The target is a response regulatory domain-containing protein from Bacteroidota, and the sequence shown may be a single domain of it.

Target sequence: MTLSSYRVLIVDDNPTFAKALTMLIRSVLGAKLSVLDVATNGKEAIEKALKDERYNVIFMDVNMPEMDGIAATQIINRSLYRDTKIIAVSFLKDINTVKAMLESGAENFLYKDKLTIESIEKVFDISNKFEEKPL

Starting minibinder sequence: QSEEERERAKRQLENLEEFIDFVIESLKKDTDPEFRKAMFQLGYINIEYLGKNPEFREEIEALKKRLEEVEKELQ

The predicted pose of the binder on its target:
């Protein structure tokens, strides 16, 4: 049986939050995590995403100085490889921001203060086996 | 029962303990109220999620109490 291997990019200008999210992702993926990189702004995110590095999942902070996550998502989403899943993350609970990120190409939107192991499992489509007992 | 399930559950608990250590460390270094609120919330919701596993009930309760004590101290 072949296990998926994940290449993950976190885009966030807050290094403490980036580390918190890194720890949650490592807890979920374990050995399945092949690469985890961090970008601290939208320009760095574009550079990393458009190089020969193929990320499966990008966690994109919405509000960053200079180039925000909406602009960075639009640029990355127009790029050649469409197999990358972009997940917007934000402390902001504004519906217009949610719509803008989804319209720019983010697949989903998560609030930063509600990130759990469970929400990360859903991003990677990993089932929680000890919690569910179907017939 | 299975050795694999036991090993996985143990690693999940160790990962949670490390995460809570990081949360507490972060709360002590950064006094911004909105940041602190978010970090407490991340701590508690992940404790609650893993607390569904009855095998580590005591360890989970201890983590919850650690975070509650820090929250009380920082009020």
């Amino acid at each position: 049986m072949t296990l998926s291997s994940y290449r993950v990019l976190i885009v966030d200008d807050n290094p403490t939050f980036a580390k918190a999210l890194t720890m949650l992702i490592r807890s979920v993926l374990g050995a399945k995590l092949s690469v985890l990189d961090v970008a601290t702004n939208g320009k760095e995110a574009i550079e990393k995403a458009l190089k020969d590095e193929r990320y499966n999942v990008i966690f994109m902070d919405v509000n960053m100085p200079e180039m925000d996550g909406i602009a960075a998502t639009q640029i990355i989403n127009r790029s050649l490889y469409r197999d990358t899943k972009i997940i917007a993350v934000s402390f902001l609970k504004d519906i217009n921001t949610v719509k803008a990120m989804l319209e720019s190409g983010a697949e989903n939107f998560l609030y930063k203060d509600k990130l759990t192991i469970e929400s990360i499992e859903k991003v990677f489509d990993i089932s929680n086996k000890f919690e569910e007992k179907p017939l | 029962q299975s050795e694999e399930e036991r090993e996985r559950a143990k690693r999940q608990l160790e990962n949670l303990e490390e995460f809570i250590d990081f949360v507490i460390e972060s709360l002590k270094k950064d006094t911004d109220p909105e940041f602190r609120k978010a970090m407490f919330q991340l701590g508690y919701i992940n404790i609650e999620y893993l607390g569904k596993n009855p095998e580590f009930r005591e360890e989970i309760e201890a983590l919850k109490k650690r975070l509650e004590e820090v929250e009380k101290e920082l009020q």

All structures and changes in binding described here are computed predictions rather than measurements.

## Round 1: Leu42Ala

Leu42Ala, in the binder's second helix, is predicted to weaken binding greatly relative to the starting design, which stays as the template, the best design so far. Leu42 rests against target Asp113 and Leu115, whereas the alanine variant cannot be placed reliably on the target. Removing most of the side chain probably leaves a gap in the hydrophobic packing.

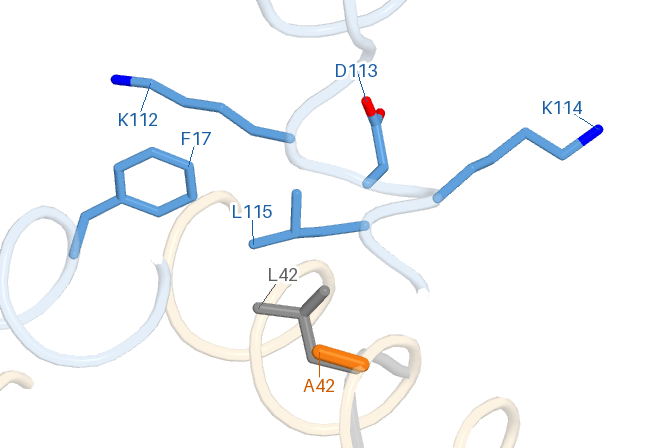
Leu42Ala beside target Phe17, Asp113 and Leu115, with the old side chain in gray, the new one in orange and target residues in blue. These views use one predicted model apiece and draw its polar contacts as dashes; the discussion ignores those that don't recur across predictions.

## Round 2: Tyr49Asn

Tyr49Asn, further along the second helix, leaves predicted binding about the same and is not kept. The tyrosine lies against target Ile117 and Glu118 and hydrogen-bonds to Glu121. Asparagine only grazes target Thr116, Ile117 and Glu118, while binder Leu42 gains contact with target Phe17. The ring and its hydrogen bond appear dispensable here, or their loss is offset by the new packing.

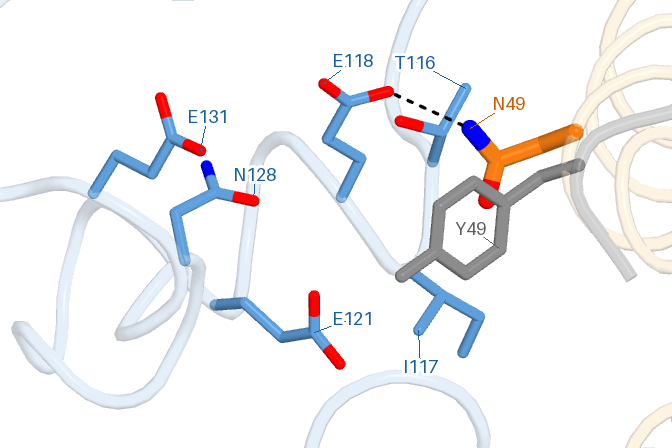
Tyr49Asn near target Thr116, Ile117, Glu118 and Glu121.

## Round 3: Tyr49Arg

Tyr49Arg is expected to hurt binding, and the template stands. Where tyrosine meets target Ile117, Glu118 and Glu121, arginine might seem a natural partner for the two glutamates, yet the variant has no dependable modelled position. Contacts therefore cannot explain the loss, but nearby opposite charges are evidently no guarantee of a gain.

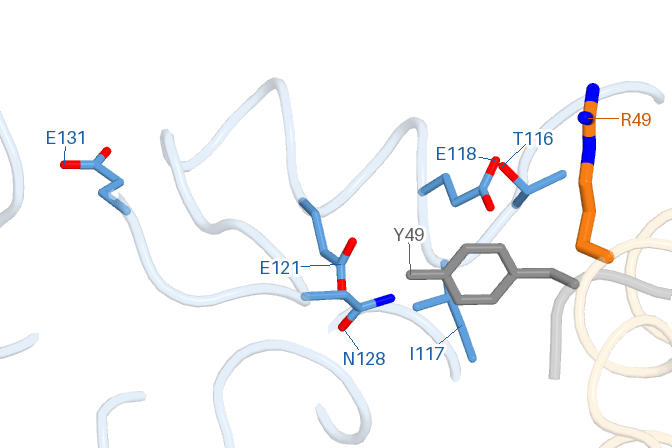
Tyr49Arg with target Ile117, Glu118 and Glu121.

## Round 4: Gln41Val + Ile45Val

With Gln41Val + Ile45Val, both in the second helix, the modelled interface deteriorates, and the pair is dropped. In the template, Gln41 contacts target Asp113, and Ile45 covers target Lys114 and Thr116. The variant finds no convincing placement. Valine is shorter than either residue and poorly suited to helices, so lost reach or helix stability could be responsible, although neither edit is isolated.

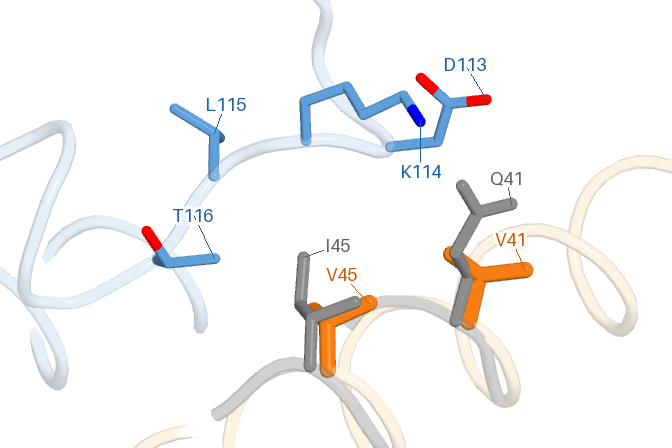
Gln41Val + Ile45Val alongside target Asp113, Lys114, Leu115 and Thr116.

## Round 5: Gln41Arg

Gln41Arg makes no appreciable difference in silico and is not adopted. Arginine preserves the packing against target Asp113 and adds a salt bridge to it, but binder Ile45 loses contact with target Lys114. These changes may cancel, or the bridge may be worth little because water competes for both charges.

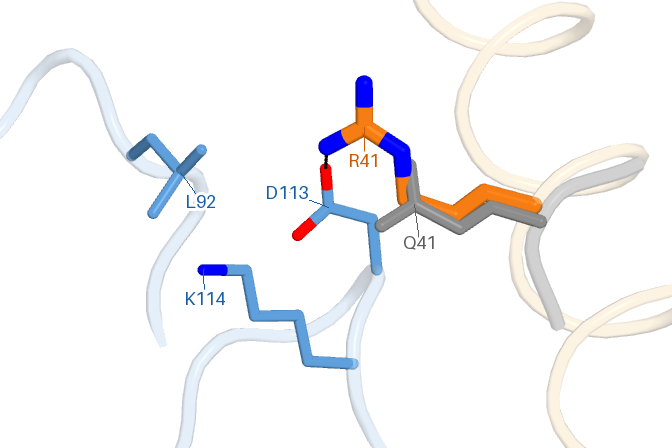
Gln41Arg near target Leu92, Asp113 and Lys114.

## Round 6: Glu18Phe

Glu18Phe, in the first helix, is predicted to impair binding severely and is discarded. The glutamate only brushes target Met23. An aromatic ring could in principle pack against methionine, but the resulting complex is too uncertain to interpret. So slight an original contact does not explain the loss, which might instead involve the glutamate's charge or its support of the helix.

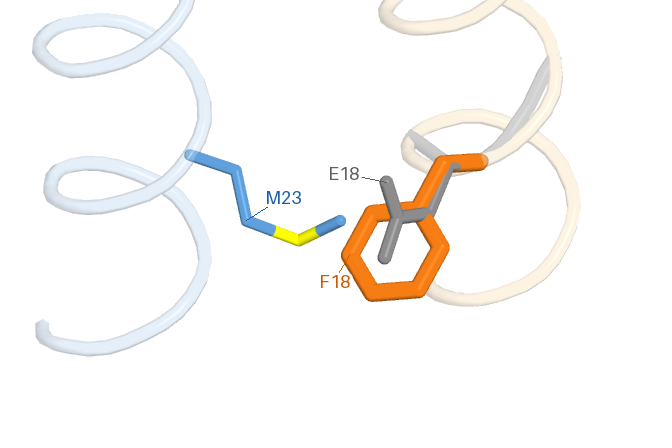
Glu18Phe beside target Met23, with the variant superimposed on the earlier design's pose.

## Round 7: Ser26Gln

Predicted binding is essentially unchanged by Ser26Gln, late in the first helix, so the template keeps serine. Serine hardly reaches target Thr16, whereas the longer glutamine packs against it. Binder Met39 also gains contact with that threonine, and binder Gln41 forms a hydrogen bond to the backbone of target Asp113. Additional contacts thus need not add up to a better design.

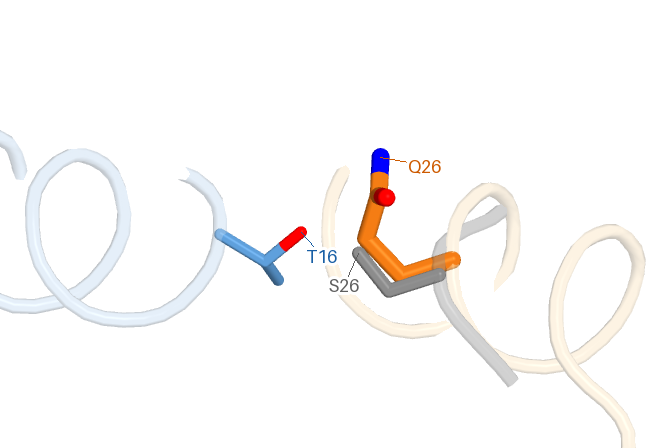
Ser26Gln next to target Thr16.

## Round 8: Arg11Phe

Arg11Phe, early in the first helix, is predicted to strengthen binding greatly, and this variant becomes the template. Arginine has no persistent contact with the target, while phenylalanine settles against target Ser27 and Gly30. Binder Gln12 also gains a hydrogen bond to target Glu121. Serine and glycine plausibly leave a shallow surface at the end of the target helix, which a flat, rigid ring covers better than a flexible, charged chain.

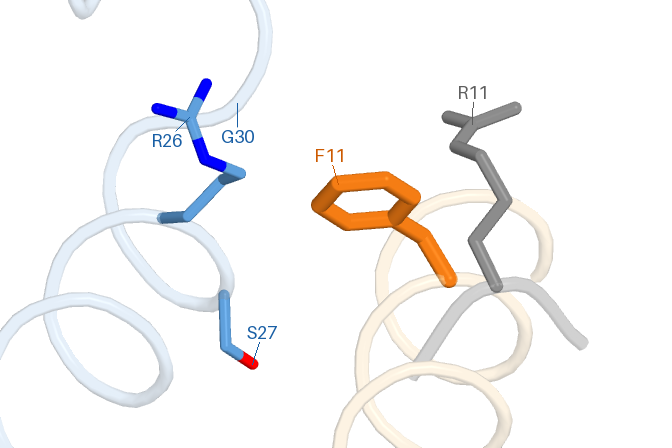
Arg11Phe with target Arg26, Ser27 and Gly30.

## Round 9: Phe22Trp

Phe22Trp, in the first helix, underperforms the new template in silico and is set aside. Phe22 lies across target Thr16, Lys19, Ala20 and Met23. Tryptophan retains these partners and adds a hydrogen bond to the backbone of target Thr16, so the contacts alone do not account for the result. The larger ring may fit this helical face less comfortably.

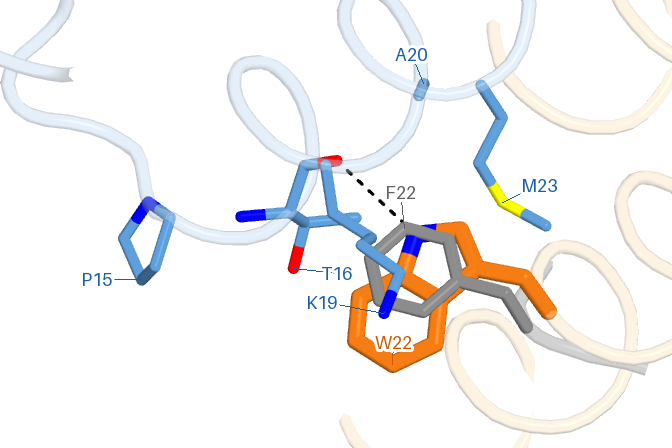
Phe22Trp against target Thr16, Lys19, Ala20 and Met23.

## Round 10: Gln41Arg

Gln41Arg, now made in the template carrying Phe11, has no clear effect on predicted binding and is not retained. Both side chains pack against target Asp113, but glutamine's hydrogen bond to its backbone gives way to a salt bridge with its side chain. The two polar interactions seem to be of similar value.

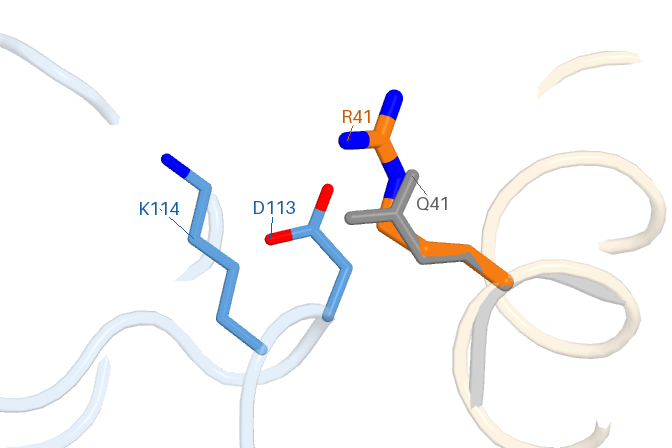
Gln41Arg near target Asp113 and Lys114, with the old binder superimposed on the new pose.

## Round 11: Phe22Leu

Phe22Leu is predicted to weaken binding, and phenylalanine stays. Leucine still meets target Lys19, Ala20 and Met23 but no longer reaches Thr16. Taken with the tryptophan result, this suggests that hydrophobicity alone is insufficient and that the site favors a particular size and shape.

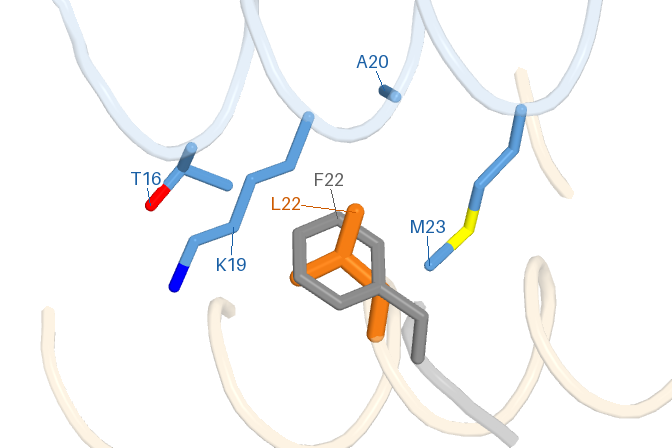
Phe22Leu with target Thr16, Lys19, Ala20 and Met23.

## Round 12: Phe22Tyr

With Phe22Tyr the modelled interface deteriorates sharply, and the edit is rejected. Tyrosine keeps the ring's contacts with target Thr16, Lys19, Ala20 and Met23 and hydrogen-bonds to the Thr16 backbone, so no lost contact explains the drop. Tryptophan makes a bond to the same backbone without benefit. Perhaps a polar group here costs more in lost hydration or strained geometry than the bond returns.

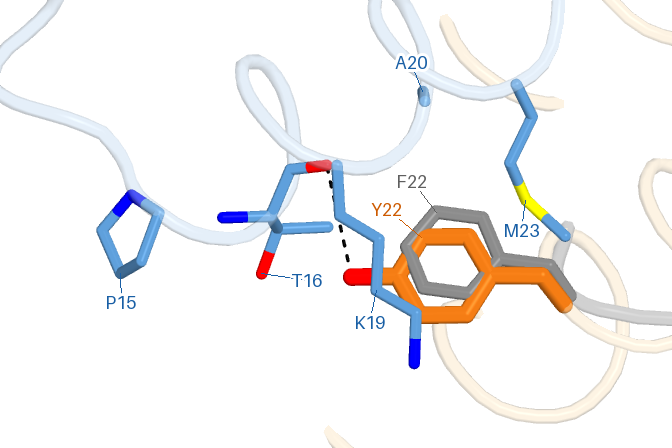
Phe22Tyr among target Pro15, Thr16, Lys19, Ala20 and Met23.

## Round 13: Phe22Ser + Tyr49Asn

Phe22Ser + Tyr49Asn is expected to hurt binding badly and is not carried forward. The edits remove one ring from the target face spanning Thr16 to Met23 and another from target Ile117 and Glu118, and no reliable binding mode remains. Since Tyr49Asn alone is neutral in the starting design and position 22 is sensitive, serine is the likelier cause, though it is not tested separately.

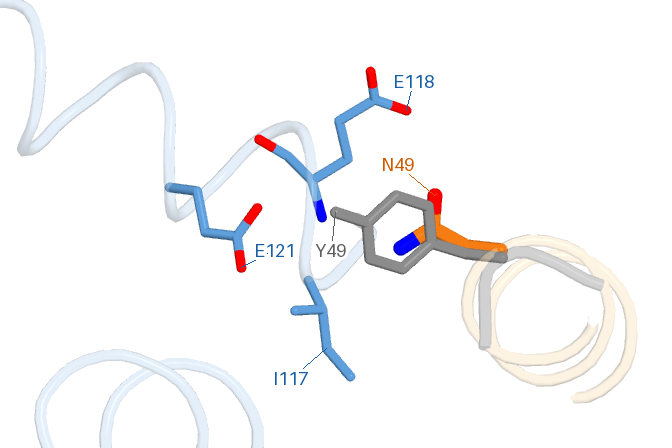
Tyr49Asn near target Ile117, Glu118 and Glu121, with the variant overlaid on the earlier design's pose.

## Round 14: Arg8His + Tyr49Val

Arg8His + Tyr49Val, one edit in each helix, is predicted to impair binding, leaving the template as it is. Binder Arg8 hydrogen-bonds to the backbone of target Val28, whereas the shorter histidine makes no lasting contact. Valine packs against target Thr116, Ile117 and Glu118 but lacks tyrosine's bond to Glu121. Elsewhere, binder Lys52 gains a salt bridge to target Glu118, and binder Leu50 loses target Ile117. Either edit could underlie the decline.

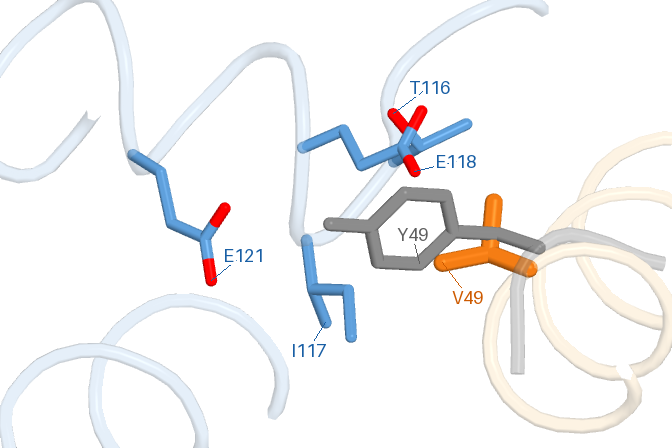
Tyr49Val beside target Thr116, Ile117, Glu118 and Glu121.

## Round 15: Met39Val + Leu42Ile

Met39Val + Leu42Ile underperforms by a wide margin in silico and is dropped. In the template, Met39 only skims target Thr16, while Leu42 sits against target Asp113 and Leu115. The variant cannot be positioned with confidence. Both new residues branch next to the backbone, which may disturb the second helix or its fit. The result is consistent with the sensitivity seen for Leu42Ala, but Met39Val may contribute.

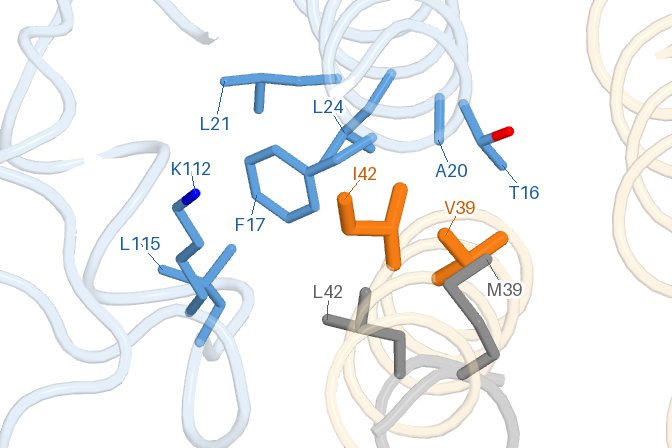
Met39Val + Leu42Ile among target Thr16, Phe17, Ala20, Leu24 and Leu115.

## Round 16: Phe22Leu + Asn46Thr

Phe22Leu + Asn46Thr is predicted to weaken binding greatly, and neither edit is kept. In the template, Phe22 covers the target helix around Ala20, while Asn46, in the second helix, touches target Thr116 and hydrogen-bonds to the backbone of Leu115 and Ile117. The variant has no trustworthy placement. Because Phe22Leu alone does less harm, Asn46Thr probably adds to the loss, perhaps because threonine cannot reproduce the amide's donor and acceptor geometry.

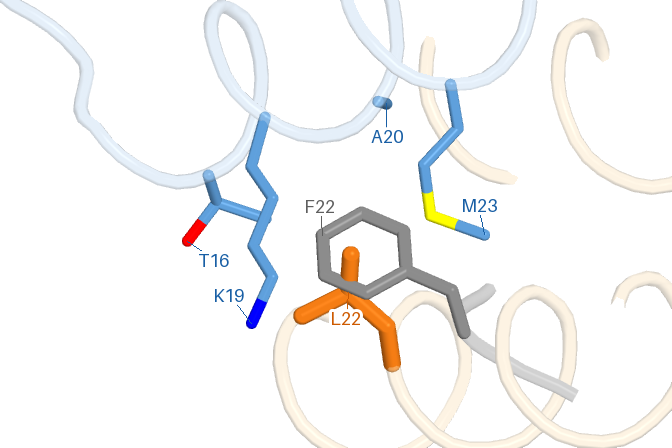
Phe22Leu beside target Thr16, Lys19, Ala20 and Met23.

## Round 17: Phe35Met + Ile45Leu

Phe35Met + Ile45Leu, both in the second helix, is predicted to improve binding, and the pair enters the template. Phe35 contacts only target Thr16, whereas methionine also reaches Asn14, Phe17 and Phe91. Leu45 keeps isoleucine's partners, target Lys114 and Thr116. Binder Glu34, Ala38 and Met39 gain contacts with target Phe91, Asp113 and Ala20, respectively. Flexible methionine may follow this surface better than a ring, and leucine may stabilize the helix, so the credit belongs to the pair.

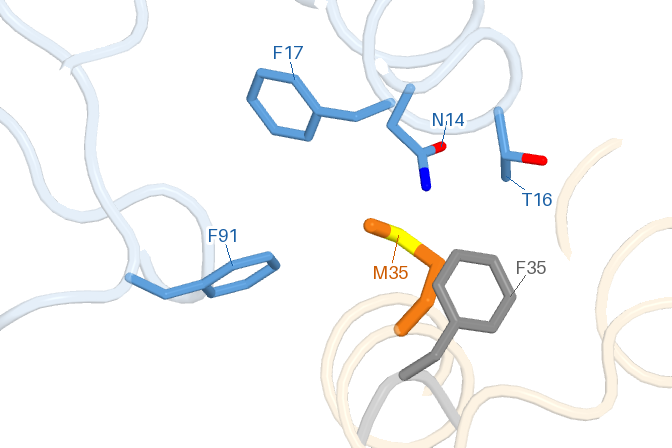
Phe35Met with target Asn14, Thr16, Phe17 and Phe91.

## Round 18: Gln12Leu

Gln12Leu, in the first helix, performs about as well as the template in silico and is not adopted. In this template, glutamine makes only glancing contact with target Ser27, Val28, Ile117, Glu121 and Asn128. Leucine packs against target Ser27 and Ile117, but binder Glu34, Met35 and Ala38 lose their respective contacts with target Phe91, Phe17 and Asp113. A local gain may be offset at the other end of the interface.

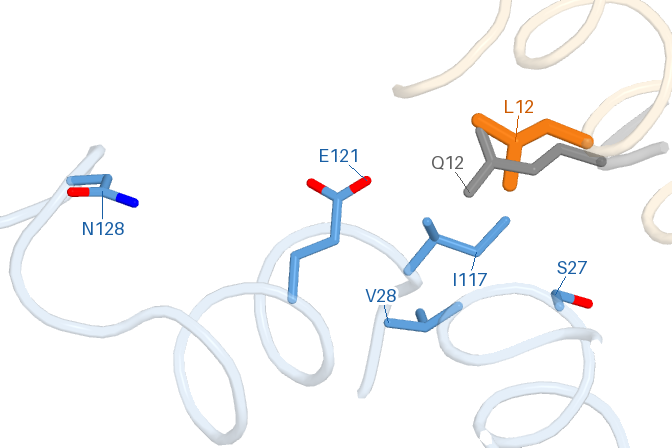
Gln12Leu near target Ser27, Val28, Ile117, Glu121 and Asn128.

## The resulting design

The best design overall carries Arg11Phe + Phe35Met + Ile45Leu and is predicted to bind far better than the starting minibinder.

Final sequence: QSEEERERAKFQLENLEEFIDFVIESLKKDTDPEMRKAMFQLGYLNIEYLGKNPEFREEIEALKKRLEEVEKELQ

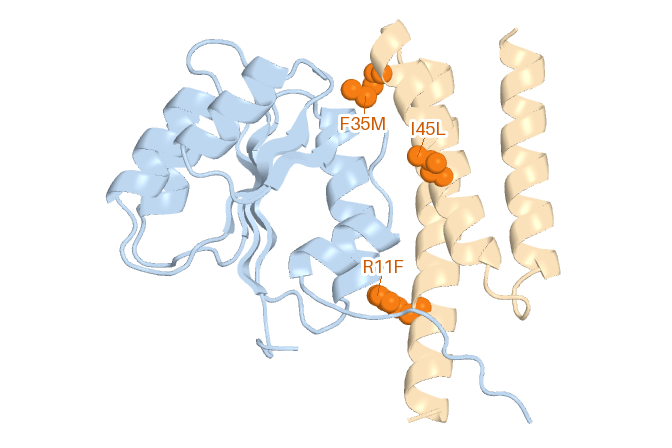
The whole final complex, with the target in pale blue, the binder in pale orange and the side chains that differ from the start as orange spheres.

The predictions favor a binder whose first helix covers the target from Thr16 to Gly30 with nonpolar rings. Binder Phe11, the clearest single gain, lies on target Ser27 and Gly30, and Phe19, which is never varied, lies on target Ala20, Met23 and Leu24. Binder position 22 prefers phenylalanine to leucine, tryptophan and especially tyrosine.

On the second helix, the predictions favor leucine at position 42 and probably asparagine at 46, which provide packing and backbone hydrogen bonds along target Asp113 to Ile117. Methionine at binder position 35, reaching target Phe17 and Phe91, is favored together with leucine at 45. There is some latitude elsewhere in the binder, as Leu12, Gln26, Arg41 and Asn49 are each tolerated alone without a predicted gain.

The models argue against truncating binder Leu42, placing phenylalanine at 18 or arginine at 49, and introducing valine, isoleucine or threonine along the second helix, although that last warning rests only on paired edits. Extra hydrogen bonds and salt bridges bring no dependable predicted benefit, whereas both improvements accompany nonpolar side chains that cover more of the target while preserving the central contacts.